The binder covers a varied stretch of a 5-formyltetrahydrofolate cyclo-ligase from Oscillospiraceae: a helix rich in lysine and arginine, and beside it a patch of strands and loops where hydrophobic and aromatic side chains mix with glutamates. The binder is a helical miniprotein of 63 residues. All structures and binding effects described here are computed, and none has been measured in the laboratory.

Target sequence: MEIAEEKKALRREVRMAERAIPLEEKLRSDERILTRLRTLSEYQNADTVFCFVGTPHEIDTRPILLDVLSSGRRLCVPRCLAGHRMEPVVIRSLDDLSPGAYDILEPVASCQVLQSDEVDFTVVPCLSCDRSGHRLGRGGGYYDRFLANYRGRAAMVCRESLMRRRIPADLYDQTIEILVTDAQIYHCRTDGM

Starting binder: MSEEERKEKLKRIRELGKKYLYLLYEGPVDEDEIDATRKAMDEVLEGVNDPEIEKIYNYAMRD

Modelled complex:
Amino acid sequence: MEIAEEKKALRREVRMAERAIPLEEKLRSDERILTRLRTLSEYQNADTVFCFVGTPHEIDTRPILLDVLSSGRRLCVPRCLAGHRMEPVVIRSLDDLSPGAYDILEPVASCQVLQSDEVDFTVVPCLSCDRSGHRLGRGGGYYDRFLANYRGRAAMVCRESLMRRRIPADLYDQTIEILVTDAQIYHCRTDGM
Amino acid sequence: MSEEERKEKLKRIRELGKKYLYLLYEGPVDEDEIDATRKAMDEVLEGVNDPEIEKIYNYAMRD
Repeated sequence: MEIAEEKKALRREVRMAERAIPLEEKLRSDERILTRLRTLSEYQNADTVFCFVGTPHEIDTRPILLDVLSSGRRLCVPRCLAGHRMEPVVIRSLDDLSPGAYDILEPVASCQVLQSDEVDFTVVPCLSCDRSGHRLGRGGGYYDRFLANYRGRAAMVCRESLMRRRIPADLYDQTIEILVTDAQIYHCRTDGM
Repeated sequence: MSEEERKEKLKRIRELGKKYLYLLYEGPVDEDEIDATRKAMDEVLEGVNDPEIEKIYNYAMRD
């Protein structure tokens, strides 16, 4: 059995399922997920939050980005680099994001880069996940590489209907302690935590 | 890197990035082609220290 082949088959299944979700349901799901995320003490107590900028095909994270900024906390967003690496980049307003290639928003070049040990809380995207905290990413490995040395707090965001019973994982795959869906919050990998 | 090689890499990474985003969001679900396209993009960046080429790569790979 090869874990990479299992993951590839599962990504196909999940992408098919995701494309079948009506847009109106995705919008309601996004709202519920982000409202629940905001209730986490781990999020509320973080001075520096690292959060992806959701594309139209992803969970809309803009309300979280604005919530962090309006509270006077430090917000960083990912910049992807060669070698499947990414770095947290501080933005001070959404005006620090500008359209780049393919009209994708990116932080402007002058923005400060942080090390992972300067980030208190990370919002982690996924294609799918399970209740044990395993993540199925889009296949690039960017978050797996970031999380390997990350010591802050983290929550995955995922639509409940896209969760699966079991995500194939090898011994080196990172797990995420908190899962937030449009139905509930799951605390993973520890008894009653 | 020569200016001719740089121009070639810029054209290549733009084409691959457009294909990659199409495969992720709009095209038929094809995980093998997604993987192959990602690997091709990584090959273009191999040994590259050019801010514009890296930036174009980033736009496609940001998730």

At the outset, the binder's first helix runs past target Tyr102 and His57. The following loop and the start of its second helix meet the basic helix, from target Lys8 to Arg19, while its third helix lies against target Cys80, Ala101, Ile104 and Glu106.

## Trial 1: Tyr25Phe

After Tyr25Phe in the first helix, the binder is predicted to bind as before. Tyrosine rests against target His57; phenylalanine keeps that contact and also touches target Glu58 and Arg138. The hydroxyl seems dispensable, but removing it brings no clear benefit, so tyrosine stays.

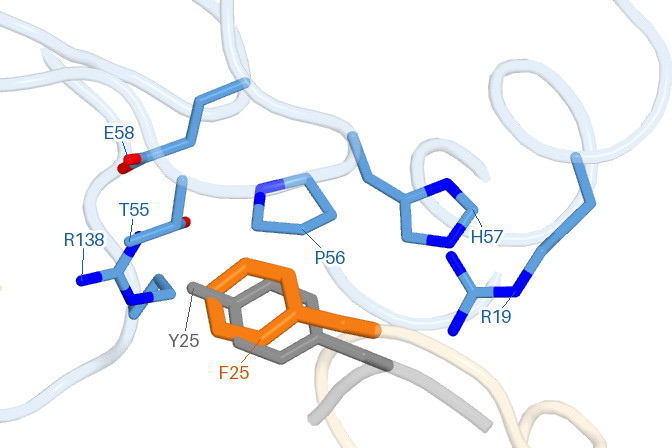
Tyr25Phe, with the old side chain gray, the new one orange and target residues blue, including His57, Glu58 and Arg138. Here and below, any dashes link polar atoms that lie close in one sampled model; the text counts only contacts that most of the models share.

## Trial 2: Glu26Asp

Under Glu26Asp, predicted affinity for the target holds steady. This first-helix glutamate only grazes target Arg19, and the shorter aspartate finds no lasting partner. The side chain apparently has little to lose here, and the swap is set aside.

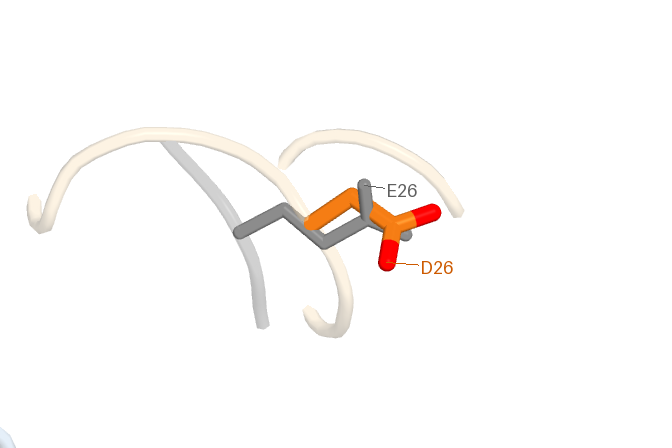
Glu26Asp, with no target residue near enough to be drawn.

## Trial 3: Lys18Tyr

The Lys18Tyr variant's modelled binding parallels that of the starting design. Both side chains lean from the first helix onto target Tyr102. A ring seems to cover that tyrosine no better than lysine's hydrocarbon stem, and lysine remains.

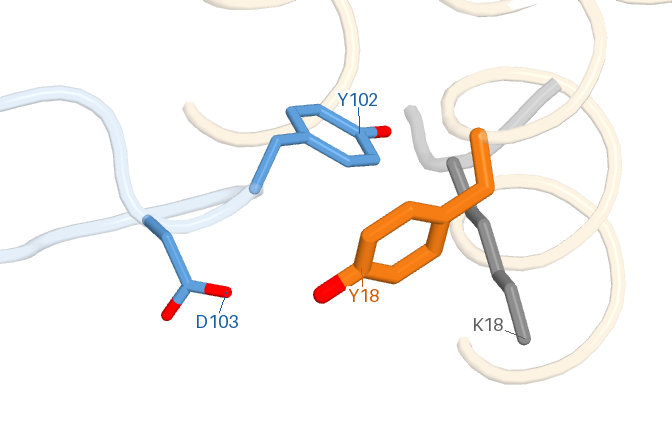
Lys18Tyr beside target Tyr102 and Asp103.

## Trial 4: Lys55His

After Lys55His in the third helix, the binder is predicted to bind tighter. The salt bridge to target Glu106 becomes a hydrogen bond, and neighbouring binder Ile56 settles against target Ala101, although binder Tyr59 loses its own hydrogen bond to that glutamate. Perhaps the shorter, less flexible histidine lets the helix seat better. This becomes the best design so far.

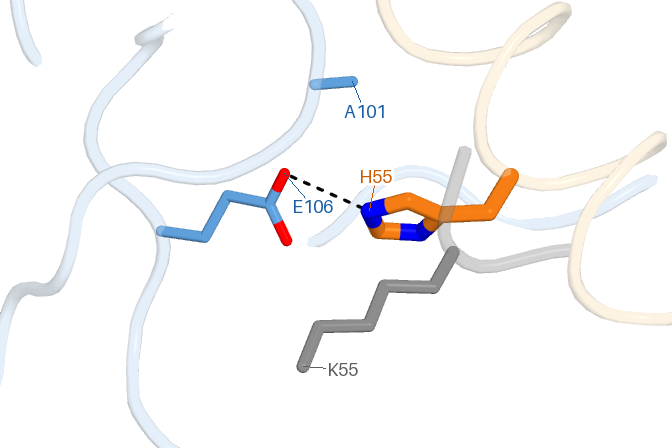
Lys55His with target Ala101 and Glu106.

## Trial 5: Asn58Met

Under Asn58Met, computed affinity is about level with the best design so far. Methionine lies against target Cys80 and Leu81, just as asparagine does. Extra hydrophobic surface apparently earns nothing at this third-helix position, so asparagine is retained.

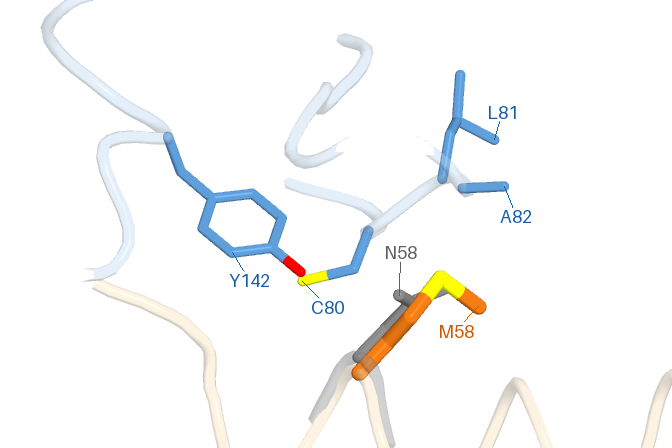
Asn58Met near target Cys80, Leu81, Ala82 and Tyr142.

## Trial 6: Arg62Leu

The Arg62Leu variant is predicted to match the best design so far. Near the end of the third helix, arginine forms a salt bridge with target Glu58 and touches target Cys80 and Ile104. Leucine gives up the bridge and packs against target Cys80 and Tyr142. Nonpolar contact can seemingly stand in for the charge, but with no gain, arginine stays.

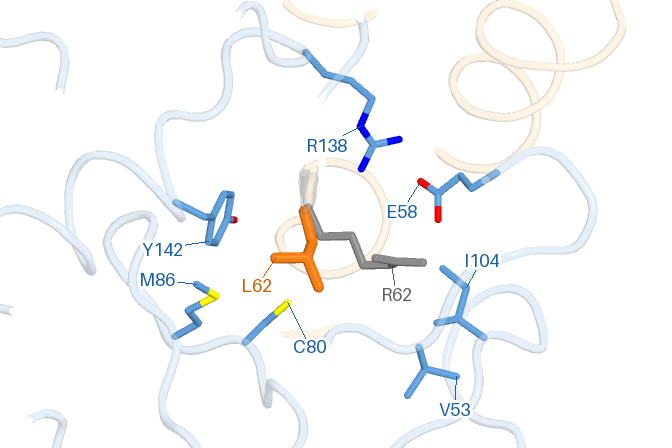
Arg62Leu among target Glu58, Cys80, Ile104, Arg138 and Tyr142.

## Trial 7: Glu31Gln

After Glu31Gln in the second helix, the binder is expected to bind more loosely. Glutamate nestles among target Lys8, Arg11 and Arg12 and forms a salt bridge with Arg15. Glutamine reduces that bridge to a hydrogen bond and loses touch with Arg11. The side chains are nearly the same size, so charge is the probable difference. Glutamate is kept.

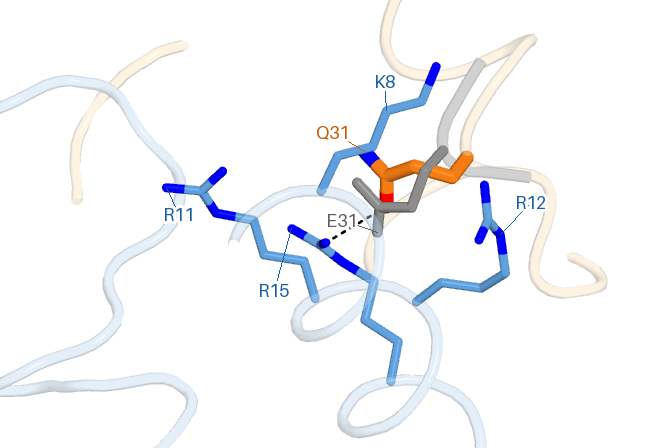
Glu31Gln facing target Lys8, Arg11, Arg12 and Arg15.

## Trial 8: Arg62Glu

Under Arg62Glu, expected affinity drops sharply, and the binder no longer has a reliable modelled placement. There are thus no new contacts to interpret. Since leucine is tolerated, losing the positive charge is unlikely to be the cause; more plausibly, a carboxylate fits badly between target Glu58 and the nonpolar Cys80 and Ile104. The swap is dropped.

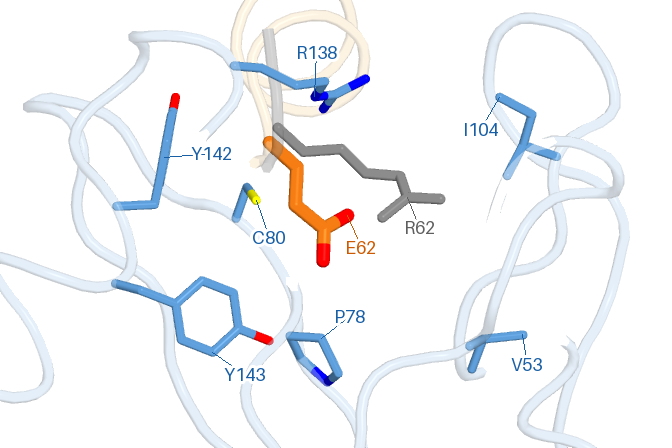
Arg62Glu with target Val53, Cys80, Ile104 and Arg138.

## Trial 9: Gly27Lys

The Gly27Lys variant's predicted binding falls far short of the best design so far, and how it would sit on the target is uncertain. Glycine, in the loop after the first helix, hydrogen-bonds through its backbone to target Arg19. Lysine may disfavor a turn that glycine makes easily, or bring positive charge too near that arginine. Glycine stays.

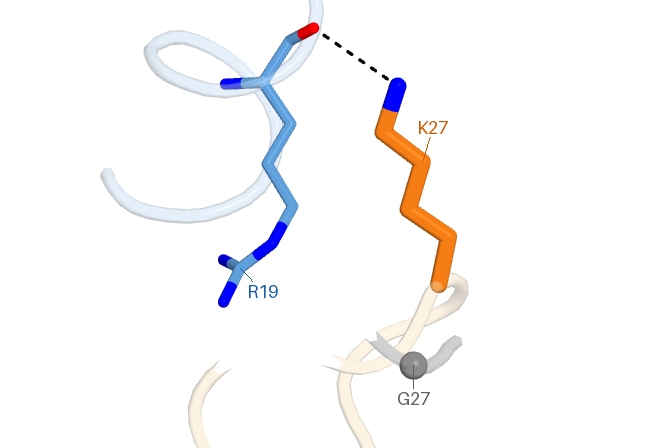
Gly27Lys beside target Arg19.

## Trial 10: Tyr59Trp

After Tyr59Trp in the third helix, the binder is predicted to bind far more loosely. Tyrosine fits among target Cys80, Ala101, Ile104 and Glu106 and hydrogen-bonds to the Cys80 backbone. Tryptophan leaves Cys80 and bonds to Glu106 instead, while binder Ile56 loses its backbone bond to target Tyr102. The larger ring probably cannot seat as tyrosine does, and it is discarded.

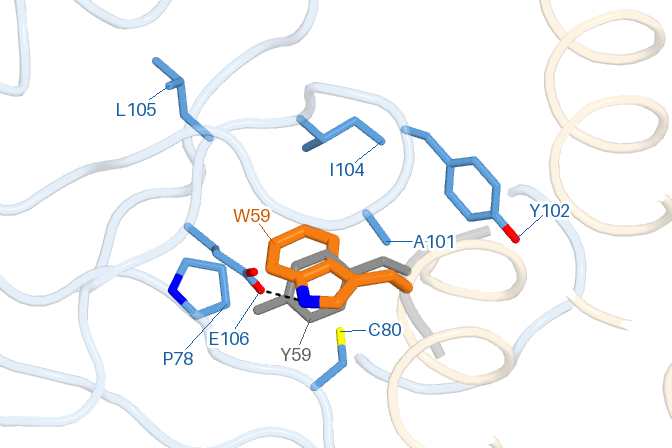
Tyr59Trp among target Cys80, Ala101, Ile104 and Glu106.

## Trial 11: Glu26Pro

Under Glu26Pro, predicted affinity goes down. In the best design so far, this glutamate touches and hydrogen-bonds to target His57, whereas proline merely brushes target Arg19. Binder Leu23 and Tyr25 also lose hydrogen bonds to the target. Aspartate was tolerated earlier without a steady contact, so the likelier trouble is proline distorting the end of the helix. Glutamate remains.

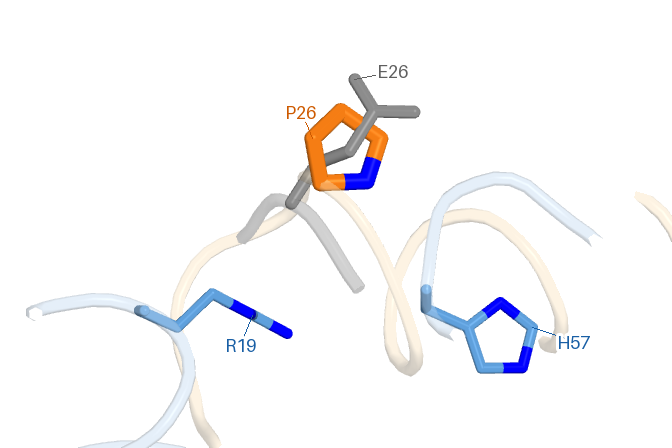
Glu26Pro with target Arg19 and His57.

## Trial 12: Ile56Leu

The Ile56Leu variant's computed binding outperforms the best design so far. Both residues lie against target Ala101 and Tyr102 and make a backbone hydrogen bond to the latter, so the local contacts do not explain the gain. Binder Asp63 picks up bonds to the backbone of target Tyr142 and Tyr143, and leucine's greater liking for helices may steady the third helix. Leu56 is carried forward alongside His55.

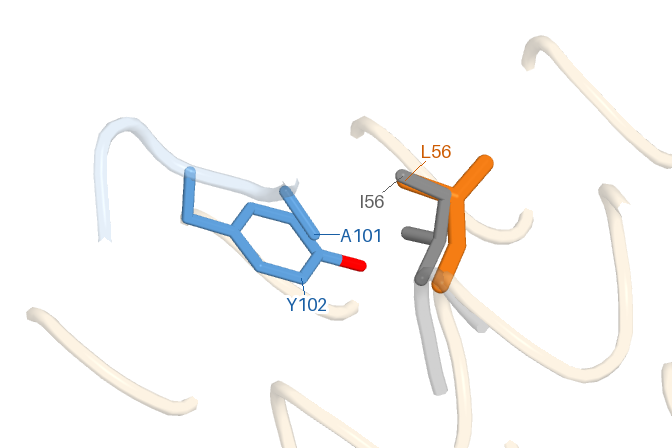
Ile56Leu against target Ala101 and Tyr102.

## Trial 13: Met61Leu

After Met61Leu, the binder is expected to bind much as before. This third-helix methionine only skims target Gly140 and Tyr142, and leucine adds similarly faint contact with target His84 and Arg138. The position appears peripheral, and methionine is left in place.

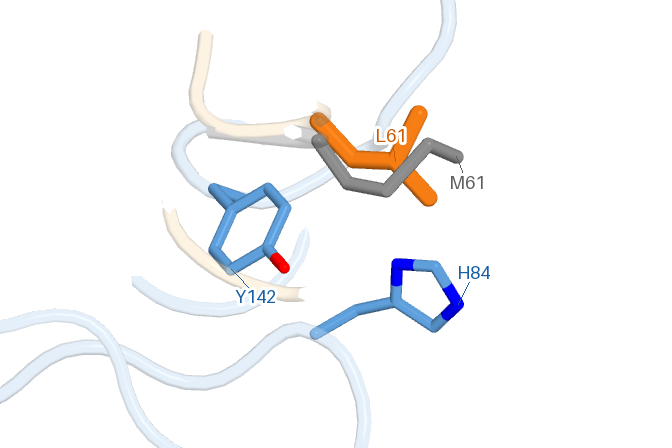
Met61Leu near target His84 and Tyr142.

## Trial 14: Tyr25Phe

Under Tyr25Phe, now made on the design carrying His55 and Leu56, modelled affinity holds steady. Here tyrosine hydrogen-bonds to target Arg138. Phenylalanine cannot, yet it still packs against target His57 and Arg138 and also reaches Glu58. Again the ring seems to matter more than the hydroxyl, and tyrosine stays.

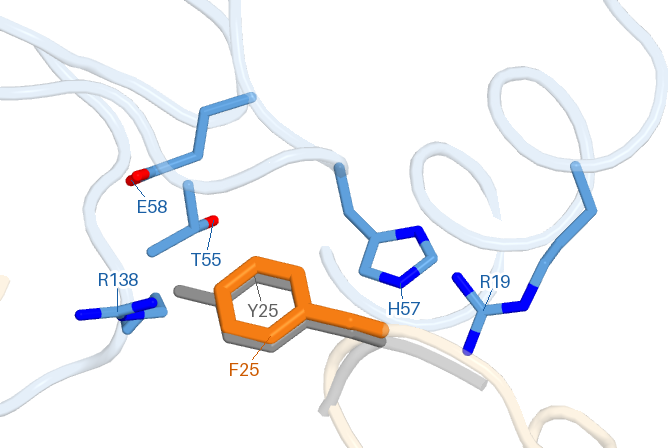
Tyr25Phe with target His57, Glu58 and Arg138.

## Trial 15: Tyr25Leu

The Tyr25Leu variant is predicted to bind far less well than the best design so far. Leucine abandons the packing against target His57 and Arg138, touching target Thr55 and holding His57 only through a backbone hydrogen bond. Distant bonds from binder His55 and Tyr59 disappear too. Read alongside phenylalanine, this suggests that a flat aromatic ring helps position the whole binder. Leucine is rejected.

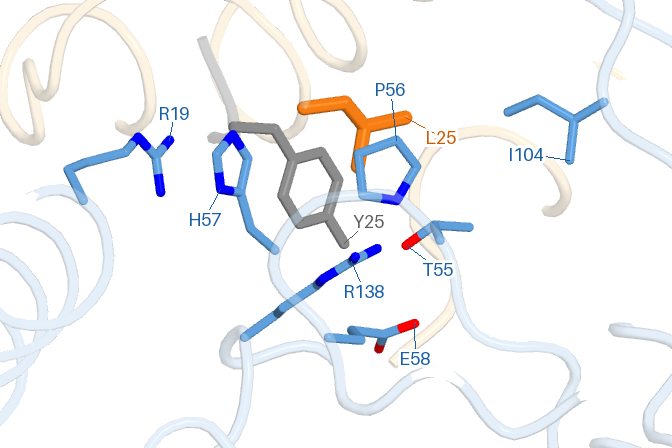
Tyr25Leu near target Thr55, His57, Glu58 and Arg138.

## Trial 16: Asp32Glu

After Asp32Glu in the second helix, the binder is predicted to bind about as well as before. The longer acid trades a salt bridge with target Lys8 for one with target Arg12. On so basic a surface either partner seems to serve, and aspartate is retained.

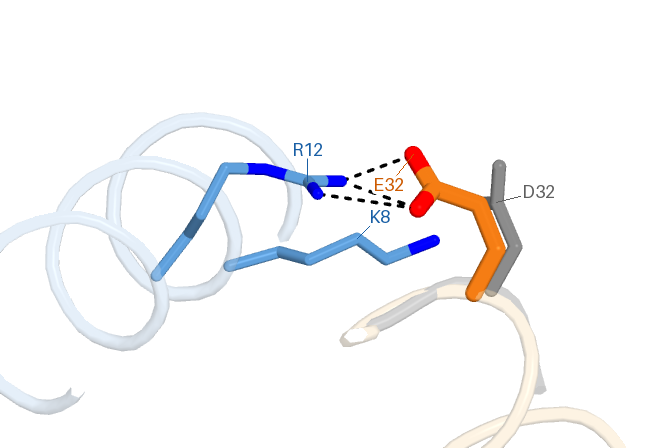
Asp32Glu with target Lys8 and Arg12.

## Trial 17: Asp63Arg

Under Asp63Arg, at the binder's C-terminus, predicted affinity goes up. Aspartate pairs with target Arg135 and bonds to the backbone of target Tyr142 and Tyr143. Arginine reaches elsewhere, packing against target Phe52, Pro125 and Arg138, hydrogen-bonding to the Val53 backbone, and taking over the salt bridge to target Glu58 from binder Arg62. A long stem with a charged tip seems well matched to this partly nonpolar, partly acidic site. The swap is carried forward.

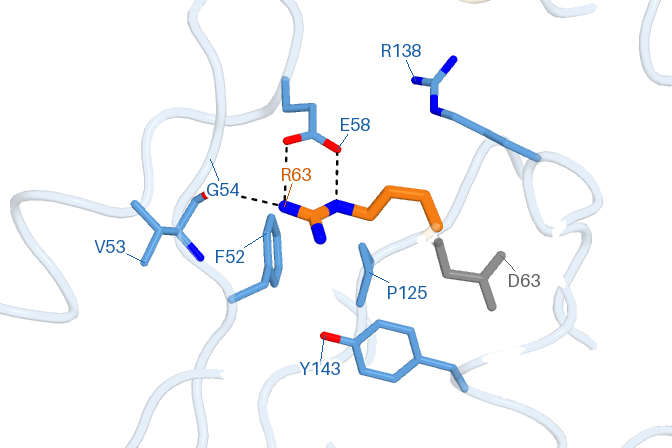
Asp63Arg among target Phe52, Val53, Glu58, Pro125 and Arg138.

## Trial 18: Arg63Trp

The Arg63Trp variant's expected binding underperforms the best design so far. Tryptophan packs against target Pro125, Cys126 and Arg138, but offers Glu58 only a hydrogen bond and loses Phe52 and the Val53 backbone. Binder Arg62 resumes its salt bridge with target Glu58, apparently without making up the loss. Bulk seems a poor substitute for arginine's reach and charge, so arginine stays.

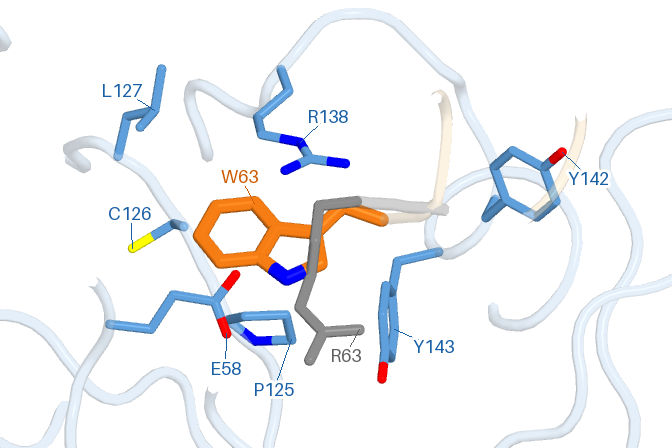
Arg63Trp among target Glu58, Pro125, Cys126 and Arg138.

## The resulting design

The best design overall combines Lys55His, Ile56Leu and Asp63Arg, all in or just past the third helix. It is predicted to bind far better than the starting design, with a confidently modelled interface.

Final binder: MSEEERKEKLKRIRELGKKYLYLLYEGPVDEDEIDATRKAMDEVLEGVNDPEIEHLYNYAMRR

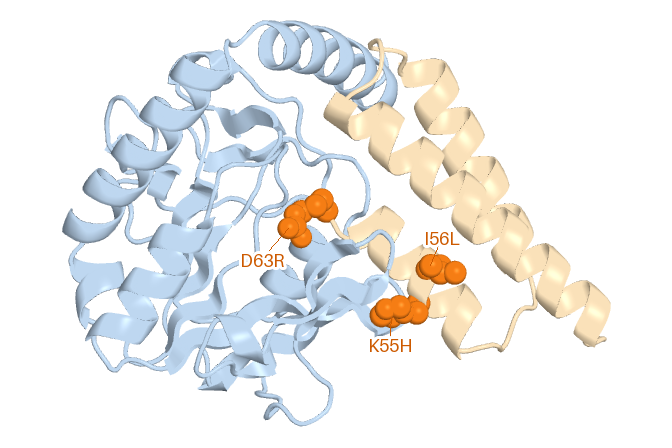
The whole final complex, with the target pale blue, the binder pale orange and the side chains that differ from the start as orange spheres.

## What this target wants

Against the target's basic helix, the predictions favor acids: glutamate at binder position 31 facing target Arg15, and either aspartate or glutamate at 32. Between the first two helices they favor Gly27, whose backbone meets target Arg19, and in the first helix an aromatic ring at 25 against target His57 and Arg138.

Along the third helix they favor histidine at 55 for target Glu106, leucine at 56 against target Ala101 and Tyr102, and tyrosine at 59 reaching the target's Cys80 backbone. At 63 they favor arginine, which joins nonpolar packing to a salt bridge with target Glu58. Binder position 62 accepts arginine or leucine, and positions 18, 58 and 61 tolerate the swaps tried.

The changes to avoid, on these predictions, are removing the charge at binder position 31, putting an acid at 62, and placing leucine at 25, proline at 26, lysine at 27, or tryptophan at 59 or 63.